A binder for this site on a DUF4878 domain-containing protein from Prevotellaceae has to satisfy two kinds of chemistry at once. The mostly helical surface mixes aromatic and aliphatic side chains, which favor burial, with charges and amides that need polar partners when they lose their water.

Target sequence: MKFHFGKSAMLLSLLLIACNGIHTNDEERLKDNVDSFATAYFNWQYKAALPFCTQESEQWLRYAASNVHQEDVDILRAQDEGASHEINEIVYNKDDSTAYARITVRNFLQMDTIGTAGHIVKEAQIRIPLVLRNKKWLVKMEAPLQNER

Starting design, a 74-residue minibinder: MTPEDKREALALLDQLETELRANGSLSPERLREFRASIASYLVIDVFDDFSFRSMNSEELEAHIDFVRYQVERQ

The two are predicted to dock like this:
Amino acid sequence: MKFHFGKSAMLLSLLLIACNGIHTNDEERLKDNVDSFATAYFNWQYKAALPFCTQESEQWLRYAASNVHQEDVDILRAQDEGASHEINEIVYNKDDSTAYARITVRNFLQMDTIGTAGHIVKEAQIRIPLVLRNKKWLVKMEAPLQNER
Amino acid sequence: MTPEDKREALALLDQLETELRANGSLSPERLREFRASIASYLVIDVFDDFSFRSMNSEELEAHIDFVRYQVERQ
């Protein structure tokens, strides 16, 4: 008869944690968008990346798609697992409408210069620029994404 | 993409590749028809005139194979 006291306290603690999570909804949506974008972009799934980007970013996805070589396709198809990533940091700018995510990307085919097939990169740090538009954080590409040092 | 949509998209890509191999090229009209048929499935509709206008047959073959790769992974 003495062994049932712990269950009610655990349930109350879980409810409090859930309530605190609601106050970070905007950043959680930002992270979800970056996760979806990075999963698609670094696996060369450029159609799947489009919904997570500004409309003007589309030209850079078109540029990437136009620089594909057969060797790239062969590499992409031979991969057992695609690229993976993790978000290291979110940095909001002072204007409250722009930010960037610093991410680590692993095991991705990095597009090289025009006329040259890409190569697998084991790990790189990449900055994902973001803009707030219509209450949604979108990736704003101004060039093909580049490795940070 | 539904399994049925994927099968239809792959069939269209196979048809396009077969025509390219048979004719050595694809007409601008045929490329427009292809894009219209698969616009909802592929990124190819957003990369149409600039991307395809300057491609030779080998480059176009690689591009078709890349679009197939994208469909296969959806």

All structures and outcomes here are computed, and none has been tested in the laboratory. Each candidate is built on the best design so far and compared with it. Substitutions always refer to the binder.

## Candidate 1

Summary for Ala62His, Asp65Ile and Tyr69Glu: a large predicted setback, with no reliable placement of the binder. In the starting design, all three positions lie on helix 3. Ala62 rests against target His69 and Gln70, while Asp65 hydrogen-bonds to target Gln70 and forms a salt bridge with target Arg77. Tyr69 lies against target Leu76 and Arg77 and hydrogen-bonds to the backbone of target Asn43. Removing that carboxylate and ring together plausibly costs too much, and the starting design stays.

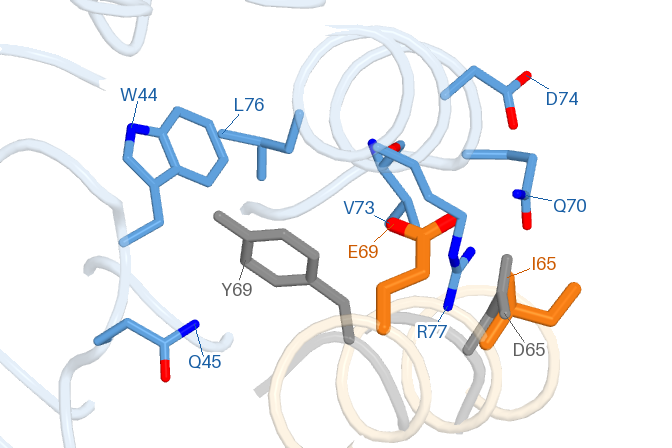
Tyr69Glu and Asp65Ile near target Gln70, Leu76 and Arg77, with old side chains gray, new ones orange and target residues blue. Each close-up shows one of several predicted models, with close polar atoms joined by dashes; the description keeps to bonds found in a majority of the models.

## Candidate 2

The way I see it, Asp48Ile, Ala62Leu and Gln70Ile are a heavy loss for predicted binding. Beforehand, binder loop residue Asp48 pairs with target Arg62, Ala62 meets target His69 and Gln70, and the binder's own Gln70 leans on target Gln45. Greasy branched side chains may suit these polar partners poorly, but there is no trustworthy new pose to check.

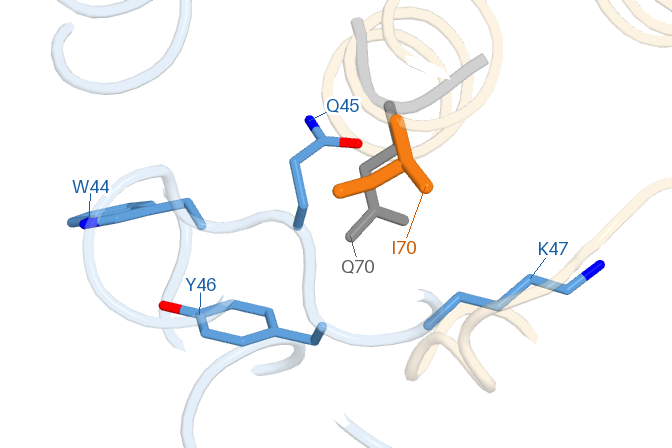
Gln70Ile beside target Trp44, Gln45 and Tyr46.

## Candidate 3

Following Asp65Glu, Phe66Ile and Gln74Met, the target is predicted to be bound far worse, and the binder's position becomes uncertain. Phe66, on helix 3, ordinarily nestles among target Trp44, Tyr46, Ala65, Val68, Val73 and Leu76. Isoleucine probably cannot fill this hydrophobic pocket as a flat ring does. Glutamate also moves the charge at position 65 outward, so the blame may be shared. The original terminal Gln74 only grazes target Gln45.

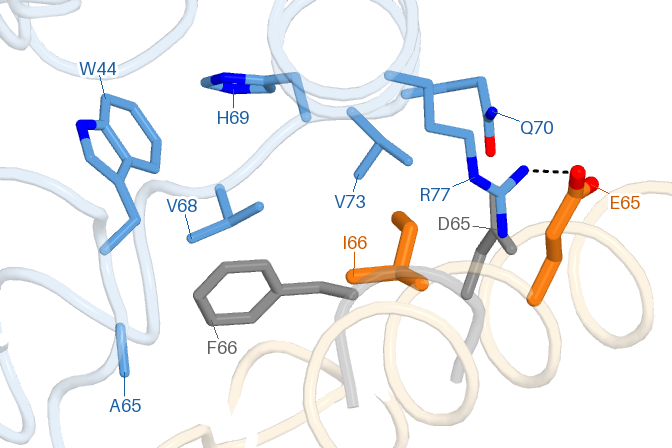
Phe66Ile and Asp65Glu among target Trp44, Val68, Gln70, Val73 and Arg77.

## Candidate 4

Should Val43Leu, Phe47Met and Glu72Trp be made, recognition of the target is expected to continue much as before. In the binder's loop, Leu43 only brushes target Lys47, where valine sits snugly. Met47 trades phenylalanine's contact with target Ala65 for one with target Ser66 and a backbone hydrogen bond to target Arg62.

On helix 3, Trp72 gives up the salt bridge to target Arg77, Phe66 leaves target Ala65, and Tyr69 loses its bond to target Asn43. Either these contacts are dispensable or the loop compensates. The substitutions are not kept.

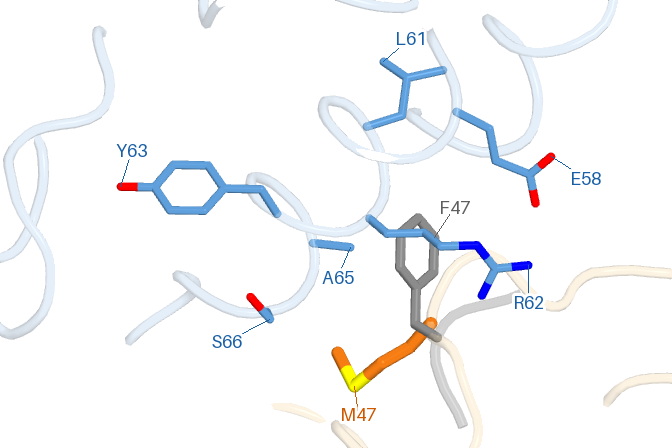
Phe47Met near target Arg62, Ala65 and Ser66.

## Candidate 5

Summary for Ile44Val and Gln70Asn: a predicted improvement. Each shortens a side chain by one carbon while preserving its character. Loop position 44 has no stable target contact before or after, and Asn70 on helix 3 meets target Gln45 as glutamine does, so the contacts do not explain the gain. Both substitutions are carried forward in the new best design so far.

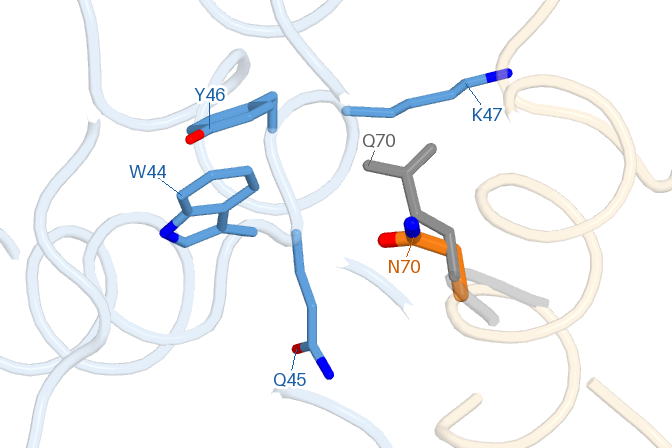
Gln70Asn beside target Trp44, Gln45 and Tyr46.

## Candidate 6

As I read the prediction, Asp65Tyr with Arg73His is a large loss for binding, and no dependable pose emerges. Binder Arg73 only skims target Gln45, Leu76 and Arg77, whereas Asp65 bonds to both target Gln70 and Arg77. The likelier cause is therefore the bulky, neutral tyrosine, which cannot form a salt bridge.

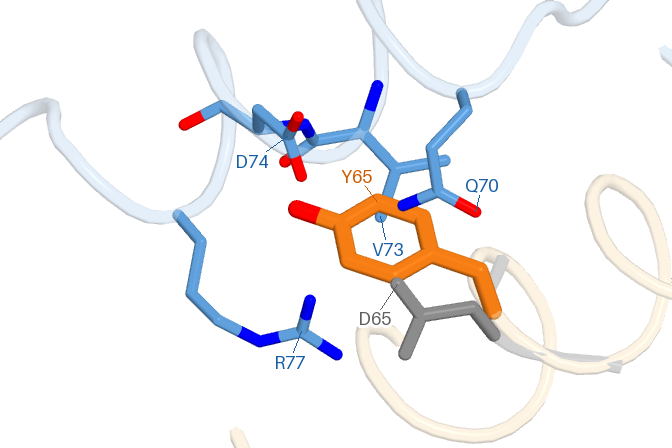
Asp65Tyr with target Gln70, Val73, Asp74 and Arg77.

## Candidate 7

Following Val43Trp and Phe66Met, modelled binding is weaker than for the best design so far. Trp43 loses valine's contact with target Lys47. Flexible, nonpolar Met66 stays in the pocket and reaches target Leu76, but lets go of target Tyr46, perhaps for want of a ring.

Elsewhere, binder Tyr69 switches its hydrogen bond from the backbone of target Asn43 to that of target Leu76, His63 gains target Ser66, and Asn70 leaves target Gln45. Either substitution could drive the decline.

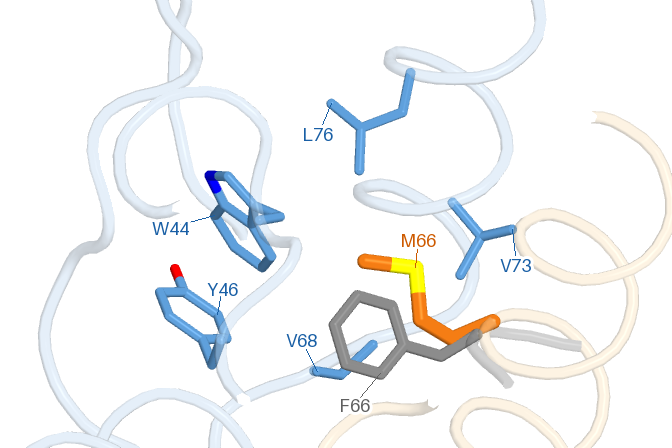
Phe66Met among target Trp44, Tyr46, Val68, Val73 and Leu76.

## Candidate 8

Should Asp65Ser, Arg68Glu and Arg73His be made, recognition is predicted to deteriorate. Ser65 still hydrogen-bonds to target Gln70 and Arg77, but loses the salt bridge and the contact with target Val73. One helical turn away, Glu68 replaces a repulsion from target Arg77 with a salt bridge, while His73 remains peripheral. This suggests that moving the acid along the helix does not replace Asp65, although the histidine may also contribute.

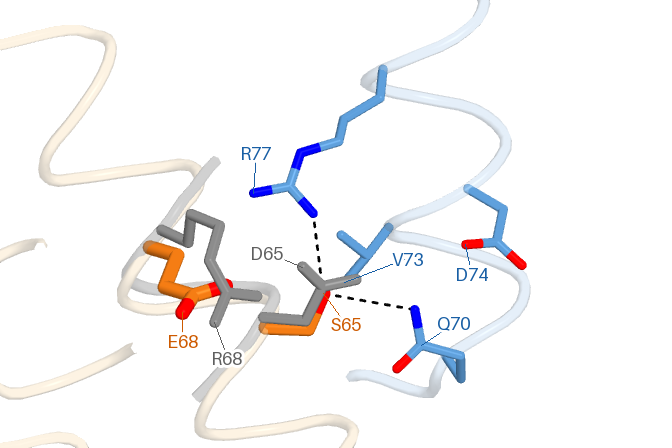
Asp65Ser and Arg68Glu near target Gln70, Val73 and Arg77.

## Candidate 9

Summary for Leu42Phe, Phe47Leu and Phe66Tyr: a severe computed setback, leaving no credible pose. In the best design so far, Leu42 on helix 2 makes a backbone hydrogen bond to target Lys47, Phe47 covers target Ala65, and Phe66 occupies the pocket. Tyrosine adds a hydroxyl that may be costly to accommodate there, but the other two substitutions also reshape hydrophobic side chains.

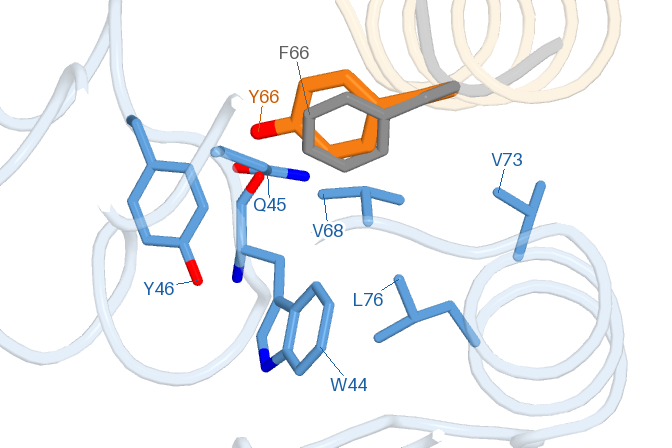
Phe66Tyr among target Trp44, Tyr46, Val68 and Val73.

## Candidate 10

To my eye, Asn70Asp with Arg73Lys is a major loss for predicted binding. Both look conservative, yet the binder can no longer be placed with confidence. Asn70 lies against target Gln45, and Arg73 touches the target only lightly. A new charge at position 70 may be hard to strip of water, but such modest contacts do not account for the size of the effect.

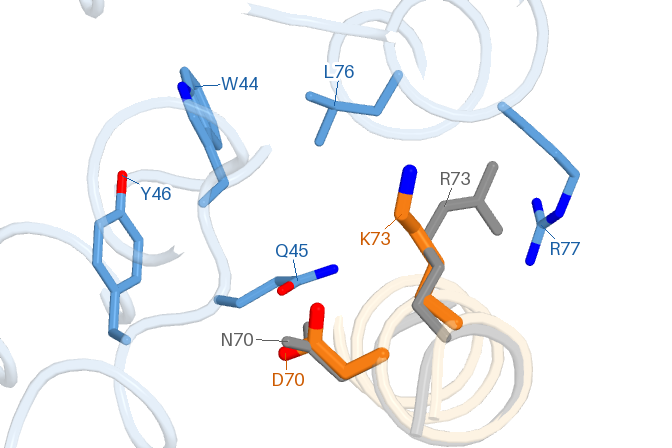
Asn70Asp and Arg73Lys near target Gln45, Leu76 and Arg77.

## Candidate 11

Following Asp45Glu, His63Val and Phe66Tyr, the target is expected to be bound far worse, with no settled pose. Binder Asp45 in the loop and His63 on helix 3 start with only glancing contacts, to target Arg62 and Ala65 respectively. Suspicion again falls on a hydroxyl in the hydrophobic pocket, though valine, a poor helix former, could also unsettle helix 3.

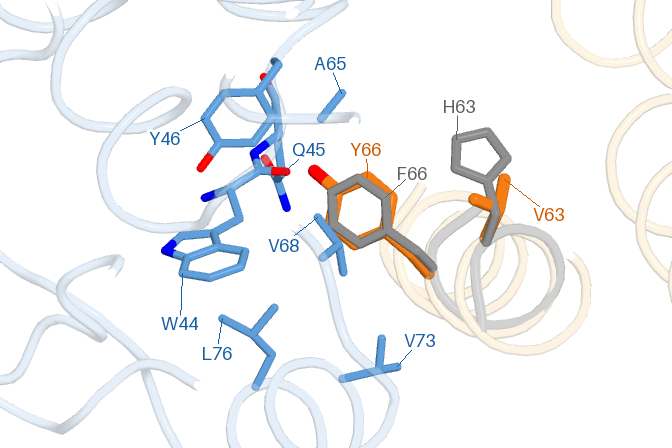
Phe66Tyr and His63Val with target Trp44, Tyr46, Ala65 and Val68.

## Candidate 12

Should Asp45Asn, Asp49Leu and Asp65Val be made, modelled recognition deteriorates sharply and the pose becomes unreliable. Three acids disappear from a binder that faces several basic residues. Loop residues Asp45 and Asp49 have little or no target contact to lose, so the simplest inference is that Val65 cannot supply aspartate's side-chain bonds to target Gln70 and Arg77.

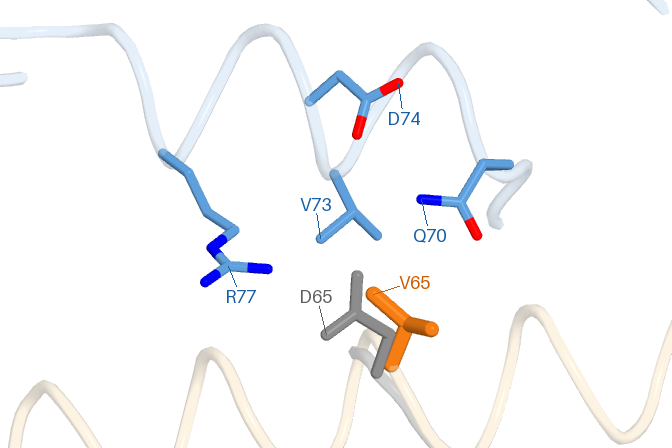
Asp65Val beside target Gln70, Val73 and Arg77.

## Candidate 13

Summary for Leu10Phe and Phe66Lys: a large setback in predicted binding, without a convincing complex. Lysine would put a charge where phenylalanine lies among target Trp44, Tyr46, Val68 and Val73, and burying an unpaired charge is expensive. Leu10, on helix 1, has no lasting target contact, so any effect there probably acts through the binder's fold.

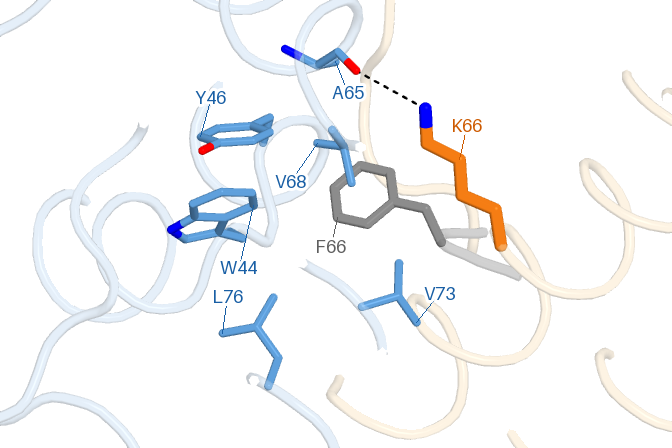
Phe66Lys among target Trp44, Tyr46, Val68 and Val73.

## Candidate 14

The way I see it, Val43Ser with Asp65Gln is a loss for computed binding. Small, polar Ser43 scarcely reaches target Lys47, against which valine packs. Gln65 keeps a hydrogen bond to target Arg77 but loses the salt bridge and the contacts with target Gln70 and Val73. As with serine at position 65, a neutral polar group seems to do only part of aspartate's job.

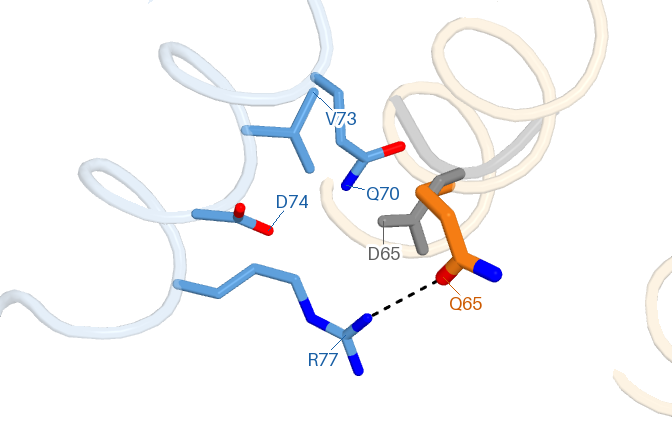
Asp65Gln with target Gln70, Val73, Asp74 and Arg77.

## Candidate 15

Following Ser37Leu, Ile38Tyr and Phe47Pro, the target is predicted to be bound better than by the best design so far. The new side chains do little directly. On helix 2, position 37 still has no stable target contact, and Tyr38 gains only a light touch on target Ala65 and Ser66. Pro47 gives up phenylalanine's contact with target Ala65 and just grazes target Arg62.

The larger changes lie nearby. Binder Ala39 gains a backbone hydrogen bond to target Lys47, while Leu42 bonds with that lysine backbone to backbone and settles against target Ala65. Proline may restrict the loop to a shape that seats helix 2 better, but no substitution is tested alone. All three are carried forward.

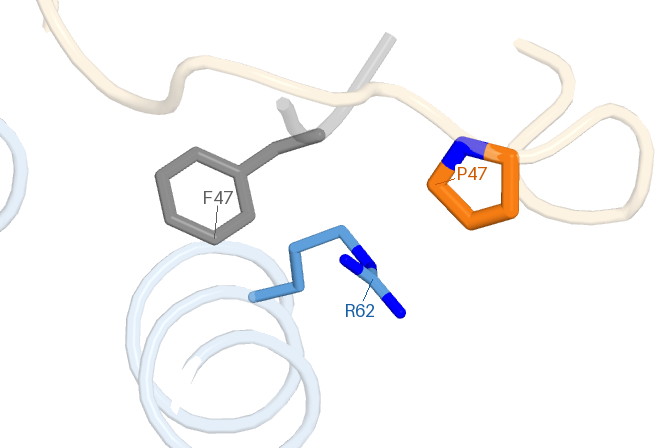
Phe47Pro beside target Arg62.

## Candidate 16

Should Tyr38Ile and Phe66Tyr be made, recognition is expected to deteriorate greatly. Tyr66 hydrogen-bonds to the backbone of target Trp44 and keeps target Val68 and Val73, but no longer packs against target Trp44, Tyr46 or Ala65. Ile38 loses tyrosine's light contacts.

Binder Val43, Val44 and Ala62 gain contacts, but Leu42 loses its backbone pairing with target Lys47 and its contact with target Ala65, and Asp45 loses a backbone bond to target Arg62. All three candidates containing Tyr66 fare far worse, suggesting that its hydroxyl does not repay the disturbed packing.

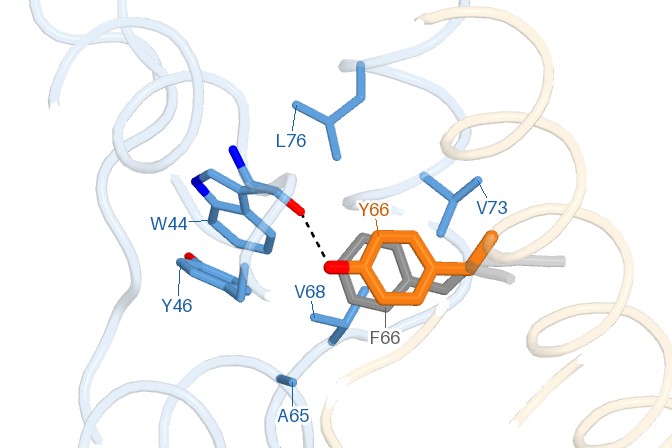
Phe66Tyr among target Trp44, Tyr46, Ala65, Val68 and Val73.

## What the target wants

The best design overall is candidate 15, which carries Ser37Leu, Ile38Tyr, Ile44Val, Phe47Pro and Gln70Asn. It is predicted to bind far better than the starting design, with a confidently modelled interface.

Final sequence: MTPEDKREALALLDQLETELRANGSLSPERLREFRALYASYLVVDVPDDFSFRSMNSEELEAHIDFVRYNVERQ

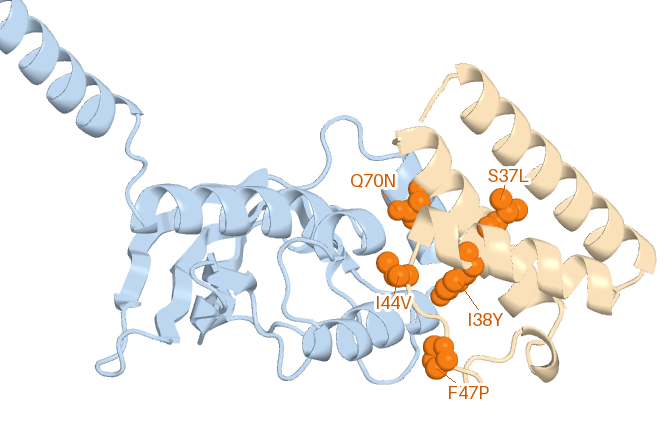
The final complex, with the target pale blue, the binder pale orange and side chains that differ from the start as orange spheres.

The predictions favor a helix that presents phenylalanine at position 66 to the pocket formed by target Trp44, Tyr46, Ala65, Val68 and Val73, and aspartate at position 65 to target Gln70 and Arg77. Every candidate that alters either position fares worse, although always alongside other substitutions. A small Ala62, an aromatic Tyr69 and a neutral amide at position 70 accompany them, on thinner evidence. Binder Glu72 also pairs with target Arg77 but appears more replaceable.

Helix 2 and the following loop provide a second attachment, through backbone hydrogen bonds from Ala39 and Leu42 to target Lys47. In the final model, Val43 lies against target Leu61 and Arg62, Val44 meets target Lys47 and Leu50, and Asp45 forms a salt bridge with target Arg62.

The predictions leave room to vary this second region, where backbone fit may matter more than side-chain bulk. They disfavor hydrophobic or neutral replacements for Asp65, and an aliphatic chain, a charge or an added hydroxyl in place of Phe66.